# Design review: a minibinder for ribosomal protein bS16

The target is bS16 from Actinomycetota, a protein of the small ribosomal subunit.

Target sequence: MAVRLRLTRVGKKKQPTYRIVAADQRSPRDGRFIEIIGTYNPRAEPSAIKVNNTAAVKWLSQGAQPSERVRKLLELSGAWAAHTTGADAPEVFQVPEPEAAPEPTSEPVSAVASGSDA

The binder has 68 residues and three helices.

Starting sequence: SEAAENFAAAAYFLFYALRKAAYYSVEDVKRDADVFIEKRYPGNPAKQAYMRREMYEIADIFYRSPDQ

The site spans three parts of the target: a largely hydrophobic strand surface (L7, Y18, Y40, I49), a helix mixing charges and leucines (E68, R69, K72, L73, L76), and a proline-rich tail running from about F93 to V109. At the start, binder helix 1 lies across the strands and part of the tail, helix 2 meets the tail, and helix 3 faces the target helix.

All structures and binding effects here are computed, and would need experiments to confirm them.

## 1. F36Y

Binder F36, in helix 2, rests against target P102. Adding F36Y to the binder should leave binding about the same. The tyrosine keeps the proline contact, and its hydroxyl appears to add little in this setting. The starting design remains the current lead.

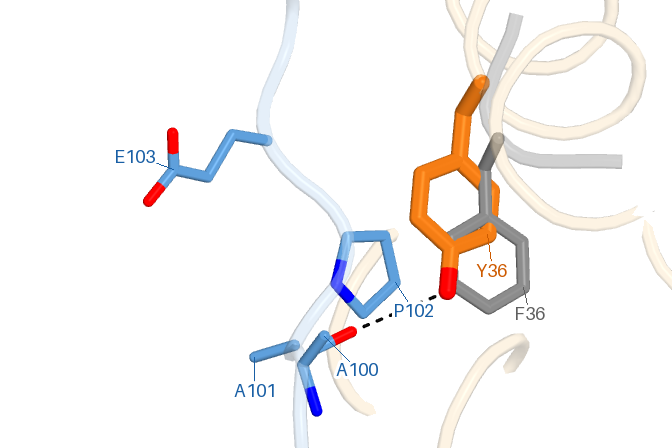
F36Y beside target A100, A101, P102 and E103, with the old side chain gray, the new one orange and target residues blue. In every panel, a dashed line is a polar contact in that particular model; the discussion ignores those that don't recur across predictions.

## 2. R31Q

Binder R31, also in helix 2, only grazes target S106. Predicted affinity following R31Q turns out far lower, and the variant cannot be placed reliably on the target. So faint a contact does not explain so large a loss. The arginine stays.

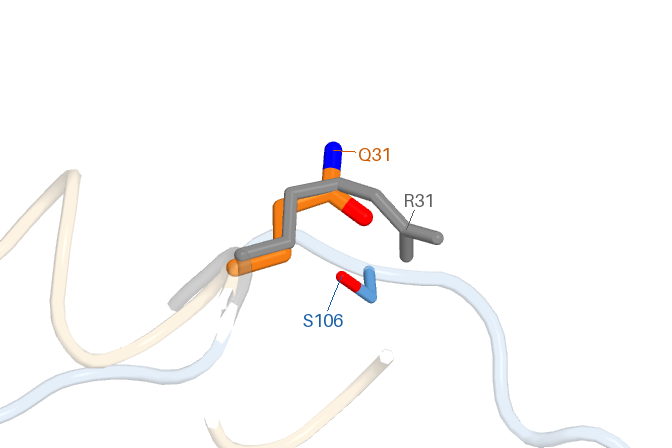
R31Q near target S106, with the variant laid onto the earlier design's pose.

## 3. F62I

Binder F62, in helix 3, contacts target L7 and R69 and makes a backbone hydrogen bond to R69. With F62I, the binder is predicted to grip the target far better, and this variant becomes the current lead.

I62 keeps both interactions with R69 but leaves L7. In helix 1, binder A10 and L14 gain target L76 and L73, and binder Y16 moves from target P104 to P102, which binder F13 releases. Binder D67 loses its hydrogen bond to the target L7 backbone. The smaller side chain may let helix 1 settle closer to the target's leucines.

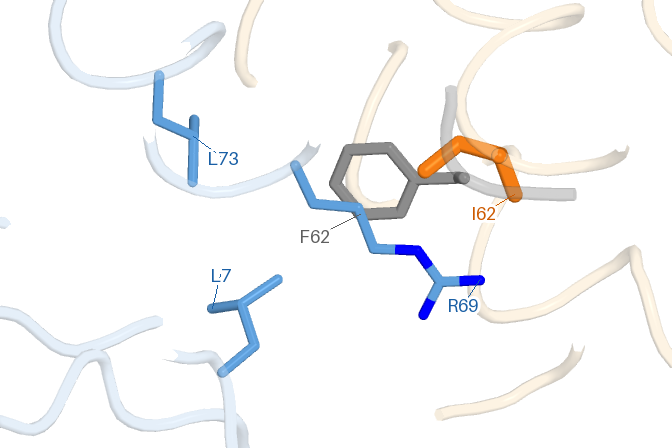
F62I with target L7, R69 and L73.

## 4. F15Q

Binder F15, in helix 1, sits in a pocket formed by target L7, Y18, Y40, I49 and L73. By the model's reckoning, the F15Q variant is a much weaker binder than the current lead.

Q15 hydrogen-bonds to target Y40 and touches P42 but leaves the rest of the pocket. The binder shifts, and its Y16 and F36 lose tail contacts. A polar amide is probably a poor exchange for a hydrophobic group here, even with a hydrogen bond.

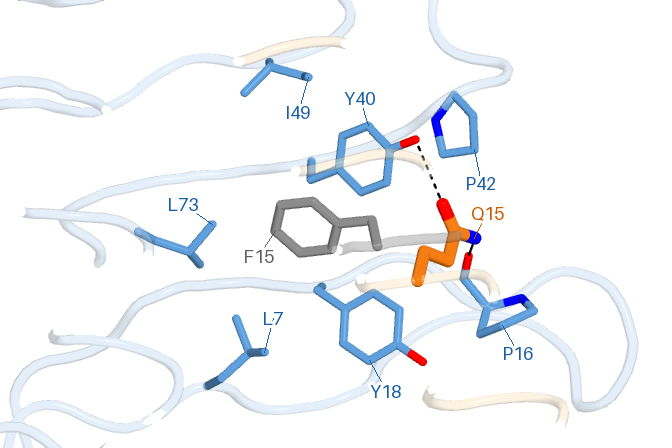
F15Q among target L7, P16, Y18, Y40, P42, I49 and L73.

## 5. F15V

F15V replaces the same pocket-filling ring with a small, branched hydrophobic side chain. Set against the current lead, this variant's computed binding is far inferior. V15 reaches only target Y40 and I49, and binder F36 loses target P98. Valine may bury too little surface, although the contacts alone do not establish that.

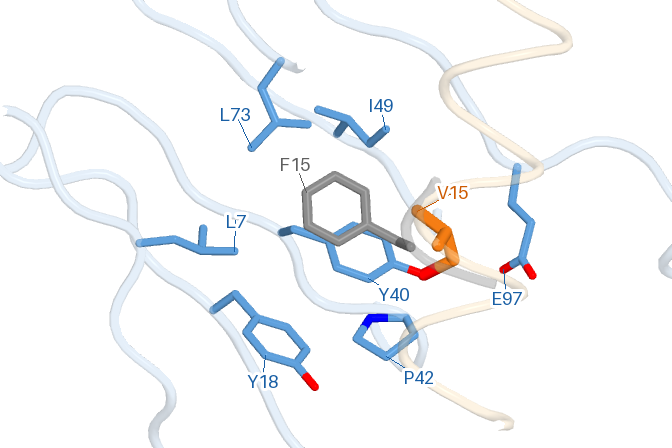
F15V among target L7, Y18, Y40, P42, I49, L73 and E97.

## 6. Y24R and F36H

Binder Y24, in the loop after helix 1, lies against target E107 and P108, while binder F36 covers target P98 and A100 to P102. Together, Y24R and F36H are predicted to weaken binding greatly.

No dependable bound arrangement emerges. Both mutations put more polar groups where aromatic rings meet prolines, which plausibly loosens the hold on the tail, but neither can be blamed alone.

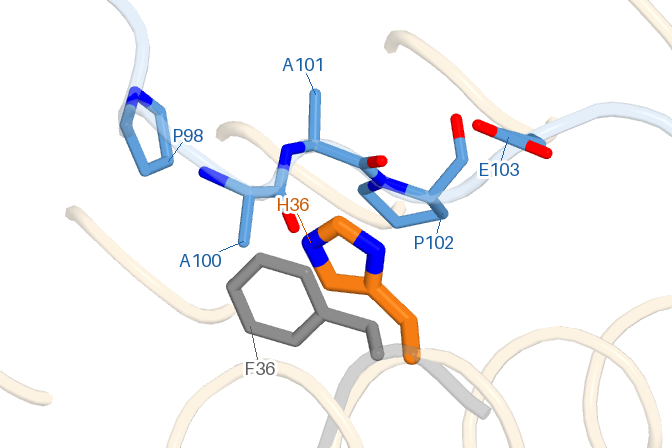
F36H near target P98, A100, A101, P102 and E103, with the variant laid onto the earlier design's pose.

## 7. F15W

F15W enlarges the binder ring that lies among target L7, Y18, Y40, I49 and L73. Adding it is expected to make binding weaker.

W15 keeps target Y18 and Y40 but misses the aliphatic part of the pocket. The binder moves, and its Y12, Y16 and F36 give up contacts with tail prolines. The indole seems too bulky to sit where the phenyl ring does.

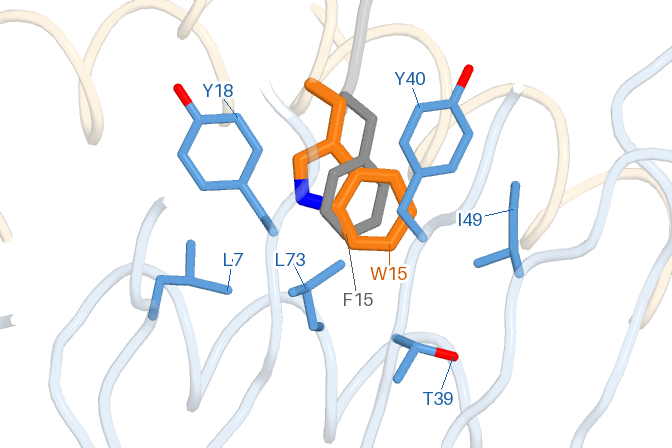
F15W among target L7, Y18, T39, Y40, I49 and L73.

## 8. A11L and F15E

Binder A11 lightly brushes target I49, L73 and L76, one helical turn from F15 and its pocket. Modelled affinity following A11L and F15E turns out lower.

L11 rests on target I49 and L73, and E15 hydrogen-bonds to target Y18. The binder shifts, pulling its A8 off target V95 and its Y12 off E97 and P98. A carboxylate is probably costly in this hydrophobic pocket. The leucine may partly compensate, but its effect is not isolated.

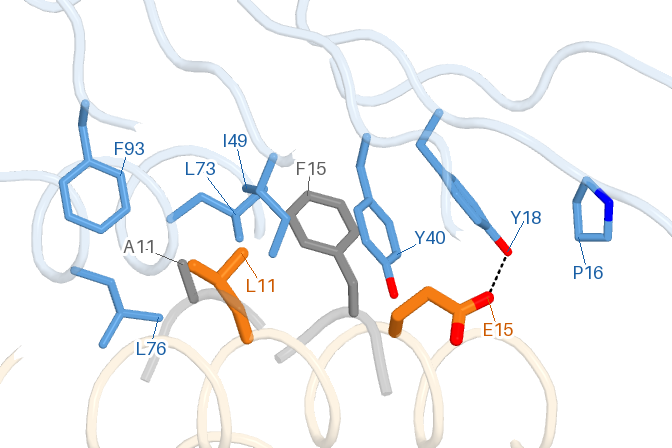
F15E and A11L among target P16, Y18, Y40, I49, L73, L76 and F93.

## 9. F36Y on the F62I background

With I62 in place, binder F36 spans target P98, A100, A101 and P102. With F36Y, this binder is predicted to grip the target better, and the mutation joins F62I in the current lead.

Y36 keeps target A100 to P102 and leaves P98, while binder P66 loses a backbone hydrogen bond to target R69. These contacts do not explain the gain. Since the same mutation is neutral in variant 1, its value apparently depends on how the binder sits after F62I.

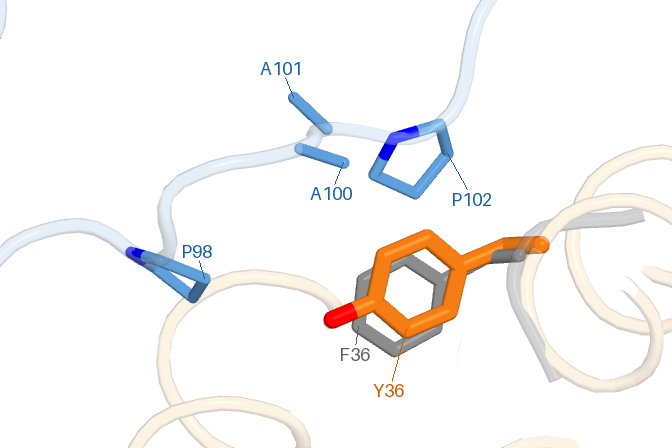
F36Y with target P98, A100, A101 and P102.

## 10. A11S and S65Y

Binder A11 skims target I49, L73 and L76. Binder S65, just past helix 3, hydrogen-bonds to target E68 and, through its backbone, to R69. By the model's reckoning, the variant with A11S and S65Y binds more weakly than the current lead.

S11 makes only faint contact. Y65 keeps the backbone bond but leans on E68 without hydrogen-bonding to it, and binder R19 loses target P16. The cost could come from the lost bond, from a hydroxyl beside hydrophobic residues at position 11, or from both.

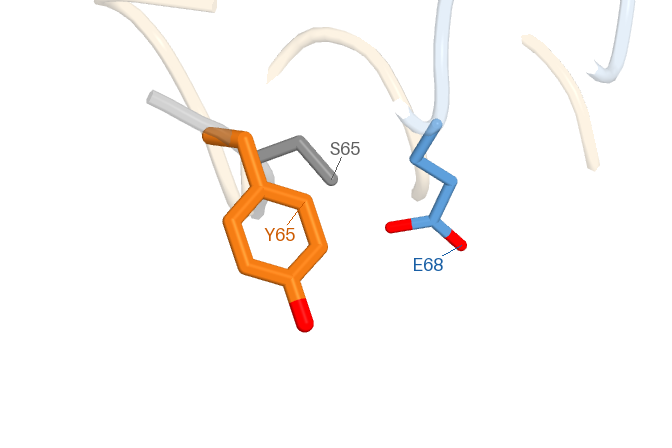
S65Y beside target E68.

## 11. F7A and A10L

Early in helix 1, binder F7 contacts target L76 and F93, and binder A10 also meets L76. Set against the current lead, the variant with F7A and A10L shows superior predicted binding. Both mutations are carried forward.

A7 keeps F93, L10 covers L76, and binder V35 gains target T105, though binder R19 loses target P16. Moving bulk from position 7 to position 10 may give a better hydrophobic fit around L76. The credit belongs to the pair.

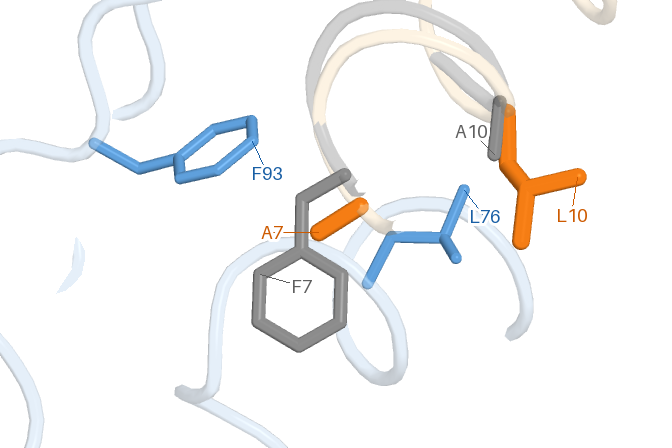
F7A and A10L with target L76 and F93.

## 12. Y16E

Binder Y16, in helix 1, lies against target P102 and E103. Y16E has no appreciable effect on predicted binding and is not adopted.

E16 hydrogen-bonds to target Y40 as the binder shifts. Binder R19 regains target P16, while binder Y24 and D32 lose contacts around target P104 and T105. Gains on the folded body of the target may offset losses along its tail.

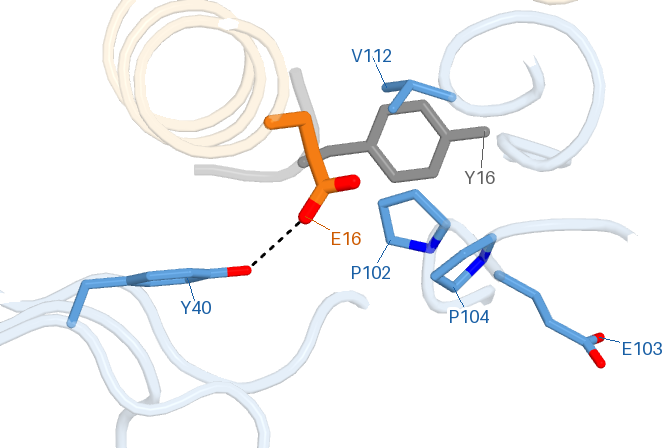
Y16E with target Y40, P102, E103, P104 and V112.

## 13. A7Y and Y12M

Binder A7 touches target F93. Binder Y12 nestles among target Y40, I49 and V95 to P98, hydrogen-bonding to the backbone at S47 and V95 to E97. Adding A7Y and Y12M should make little difference to modelled binding, so the current lead stands.

Y7 meets target L76, and M12 contacts target Y40, A48, I49 and V95 without those hydrogen bonds. Binder Y16 and Y24 lose tail contacts. Hydrophobic filling may suffice at position 12, or Y7 may be masking a loss.

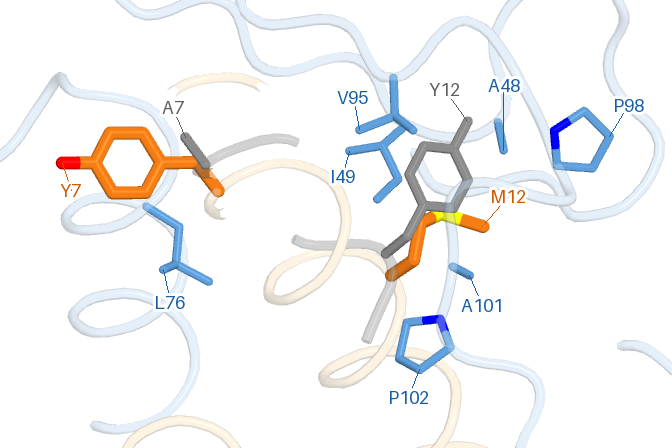
Y12M and A7Y with target A48, I49, L76, V95, P98, A101 and P102.

## 14. S25W

Binder S25, in the loop between helices 1 and 2, makes only glancing contact with target V109. Computed affinity following S25W turns out far lower.

W25 finds no lasting partner and the binder shifts, separating its Y12 from target Y40 and weakening contacts with target T105 and E68. A bulky residue may disturb the loop that positions the helices, which would account for losses so far from the mutation.

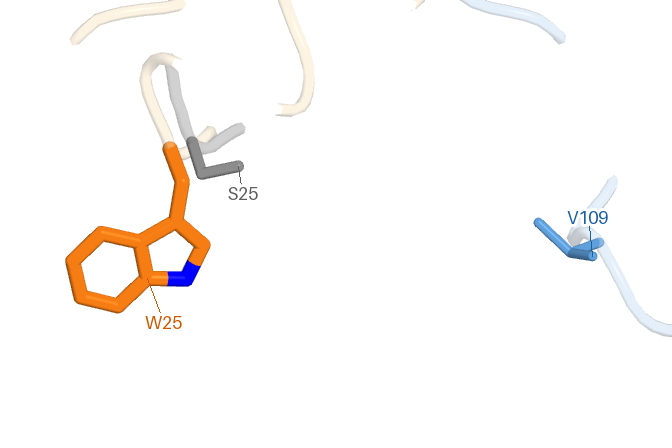
S25W near target V109.

## 15. Y16R and I62H

Binder Y16 contacts target P102 and E103, and binder I62 lies against target R69 with a backbone hydrogen bond to it. With Y16R and I62H, the binder is expected to grip the target far worse.

R16 has no stable contact, while H62 still touches and hydrogen-bonds to R69. The binder moves, and its Y12 loses target Y40, I49 and V95. A polar ring at position 62 may undo the seating that isoleucine allows, but the arginine could also be responsible.

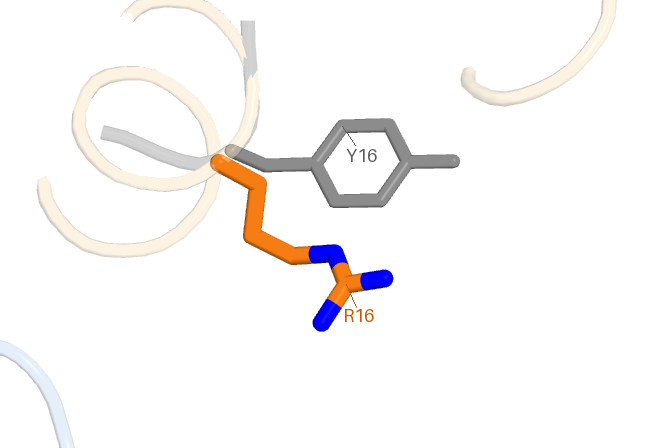
Y16R with the old binder laid onto the new pose and no target residue close enough to draw.

## 16. Y16F and K20I

Binder Y16 meets target P102 and E103, and binder K20, a turn further along, meets P104. By the model's reckoning, the variant with Y16F and K20I binds about as well as the current lead, which is retained.

F16 spans target P102 to P104, while I20 scarcely reaches P104. Binder F13 gains target P102, among other small rearrangements. The hydroxyl at position 16 appears dispensable, at least in this pairing.

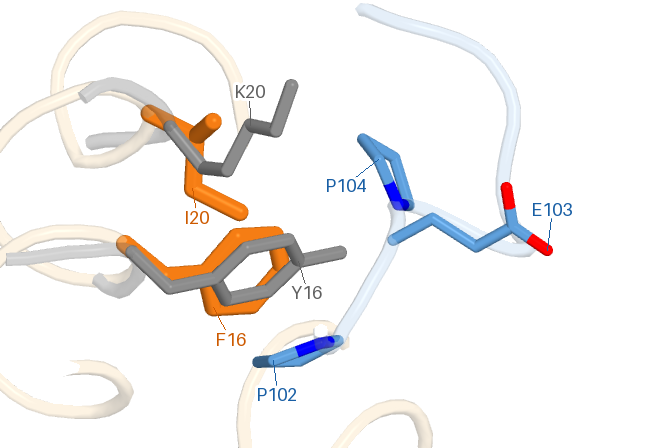
Y16F and K20I with target P102, E103 and P104.

## 17. F15I

Binder F15 still occupies the pocket of target L7, Y18, Y40, I49 and L73. Set against the current lead, the F15I variant is essentially indistinguishable in predicted binding, and phenylalanine stays.

I15 touches only Y40 and I49, and binder Y12 loses target Y40. Valine reaches the same residues in variant 5 yet fares far worse, so those contacts do not explain the difference. Isoleucine's extra carbon may matter, or the mutations adopted since may make a smaller residue tolerable.

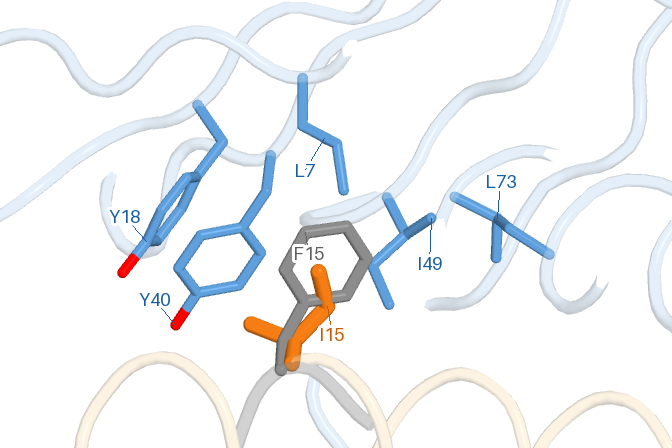
F15I among target L7, Y18, Y40, I49 and L73.

## 18. R31Q and Q68Y

Binder R31 now hydrogen-bonds to target S106, and the binder's terminal Q68 has no persistent contact. Together, R31Q and Q68Y have little effect on predicted binding, and neither is kept.

Q31 leaves the target, Y68 just brushes target R29 and R69, and binder Y24 and D32 lose interactions with target P104 and T105. The contrast with variant 2 suggests that the current lead depends less on R31, although compensation by Y68 cannot be excluded.

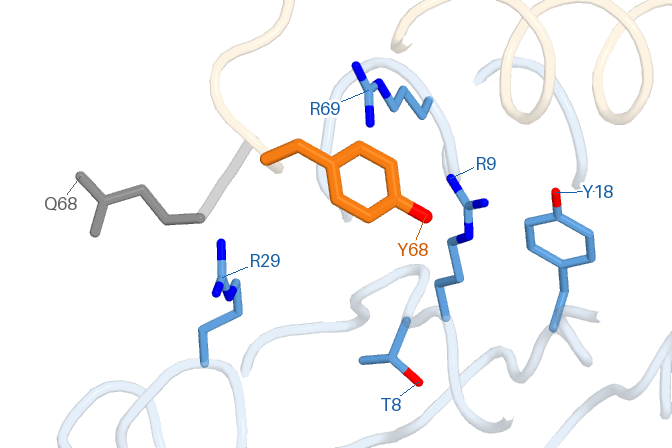
Q68Y near target T8, R9, Y18, R29 and R69, with the old binder laid onto the new pose.

## The best design and what the target wants

The best design is variant 11, which carries F7A, A10L, F36Y and F62I. It is predicted to bind far better than the start, with a confidently modelled interface.

Final sequence: SEAAENAAALAYFLFYALRKAAYYSVEDVKRDADVYIEKRYPGNPAKQAYMRREMYEIADIIYRSPDQ

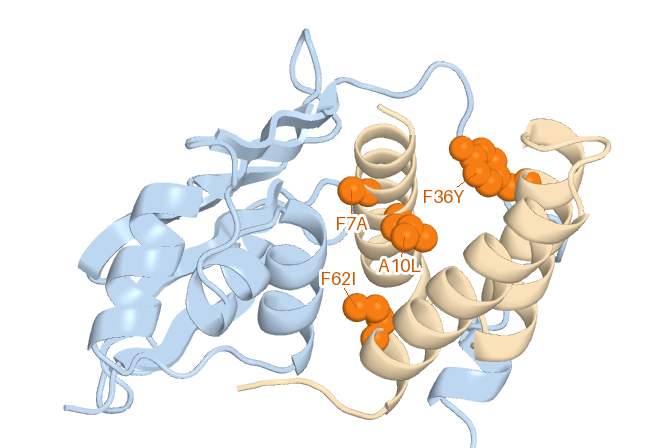
The whole final complex, with the target pale blue, the binder pale orange and side chains that differ from the start as orange spheres.

Against the target's strands, the predictions favor hydrophobic residues of suitable size on binder helix 1. Phenylalanine at position 15 reaches the most of the pocket, and isoleucine matches it in the best design. Binder Y12 bridges the strands and tail, with methionine tolerated alongside A7Y.

At the target helix, they favor isoleucine over phenylalanine at binder position 62, and binder A7 paired with L10 near target L76. Binder L14, I58 and I61 add nonpolar contact. Salt bridges surround this patch, joining binder E54 and E57 to target K72, binder R64 to target E68, and binder D67 to target R69, though no variant tests them directly.

Along the tail, they favor aromatic rings against prolines, with tyrosines at binder positions 24 and 36. Binder position 16 is more permissive, accepting glutamate, or phenylalanine with K20I.

In the binder, the predictions argue against polar, very small or oversized residues at position 15 and tryptophan at loop position 25. They also disfavor the pairs Y24R with F36H, A11S with S65Y, and Y16R with I62H. R31 is safest retained. Because F36Y is neutral in one background and helpful in another, a mutation can be worth retesting whenever the current lead changes.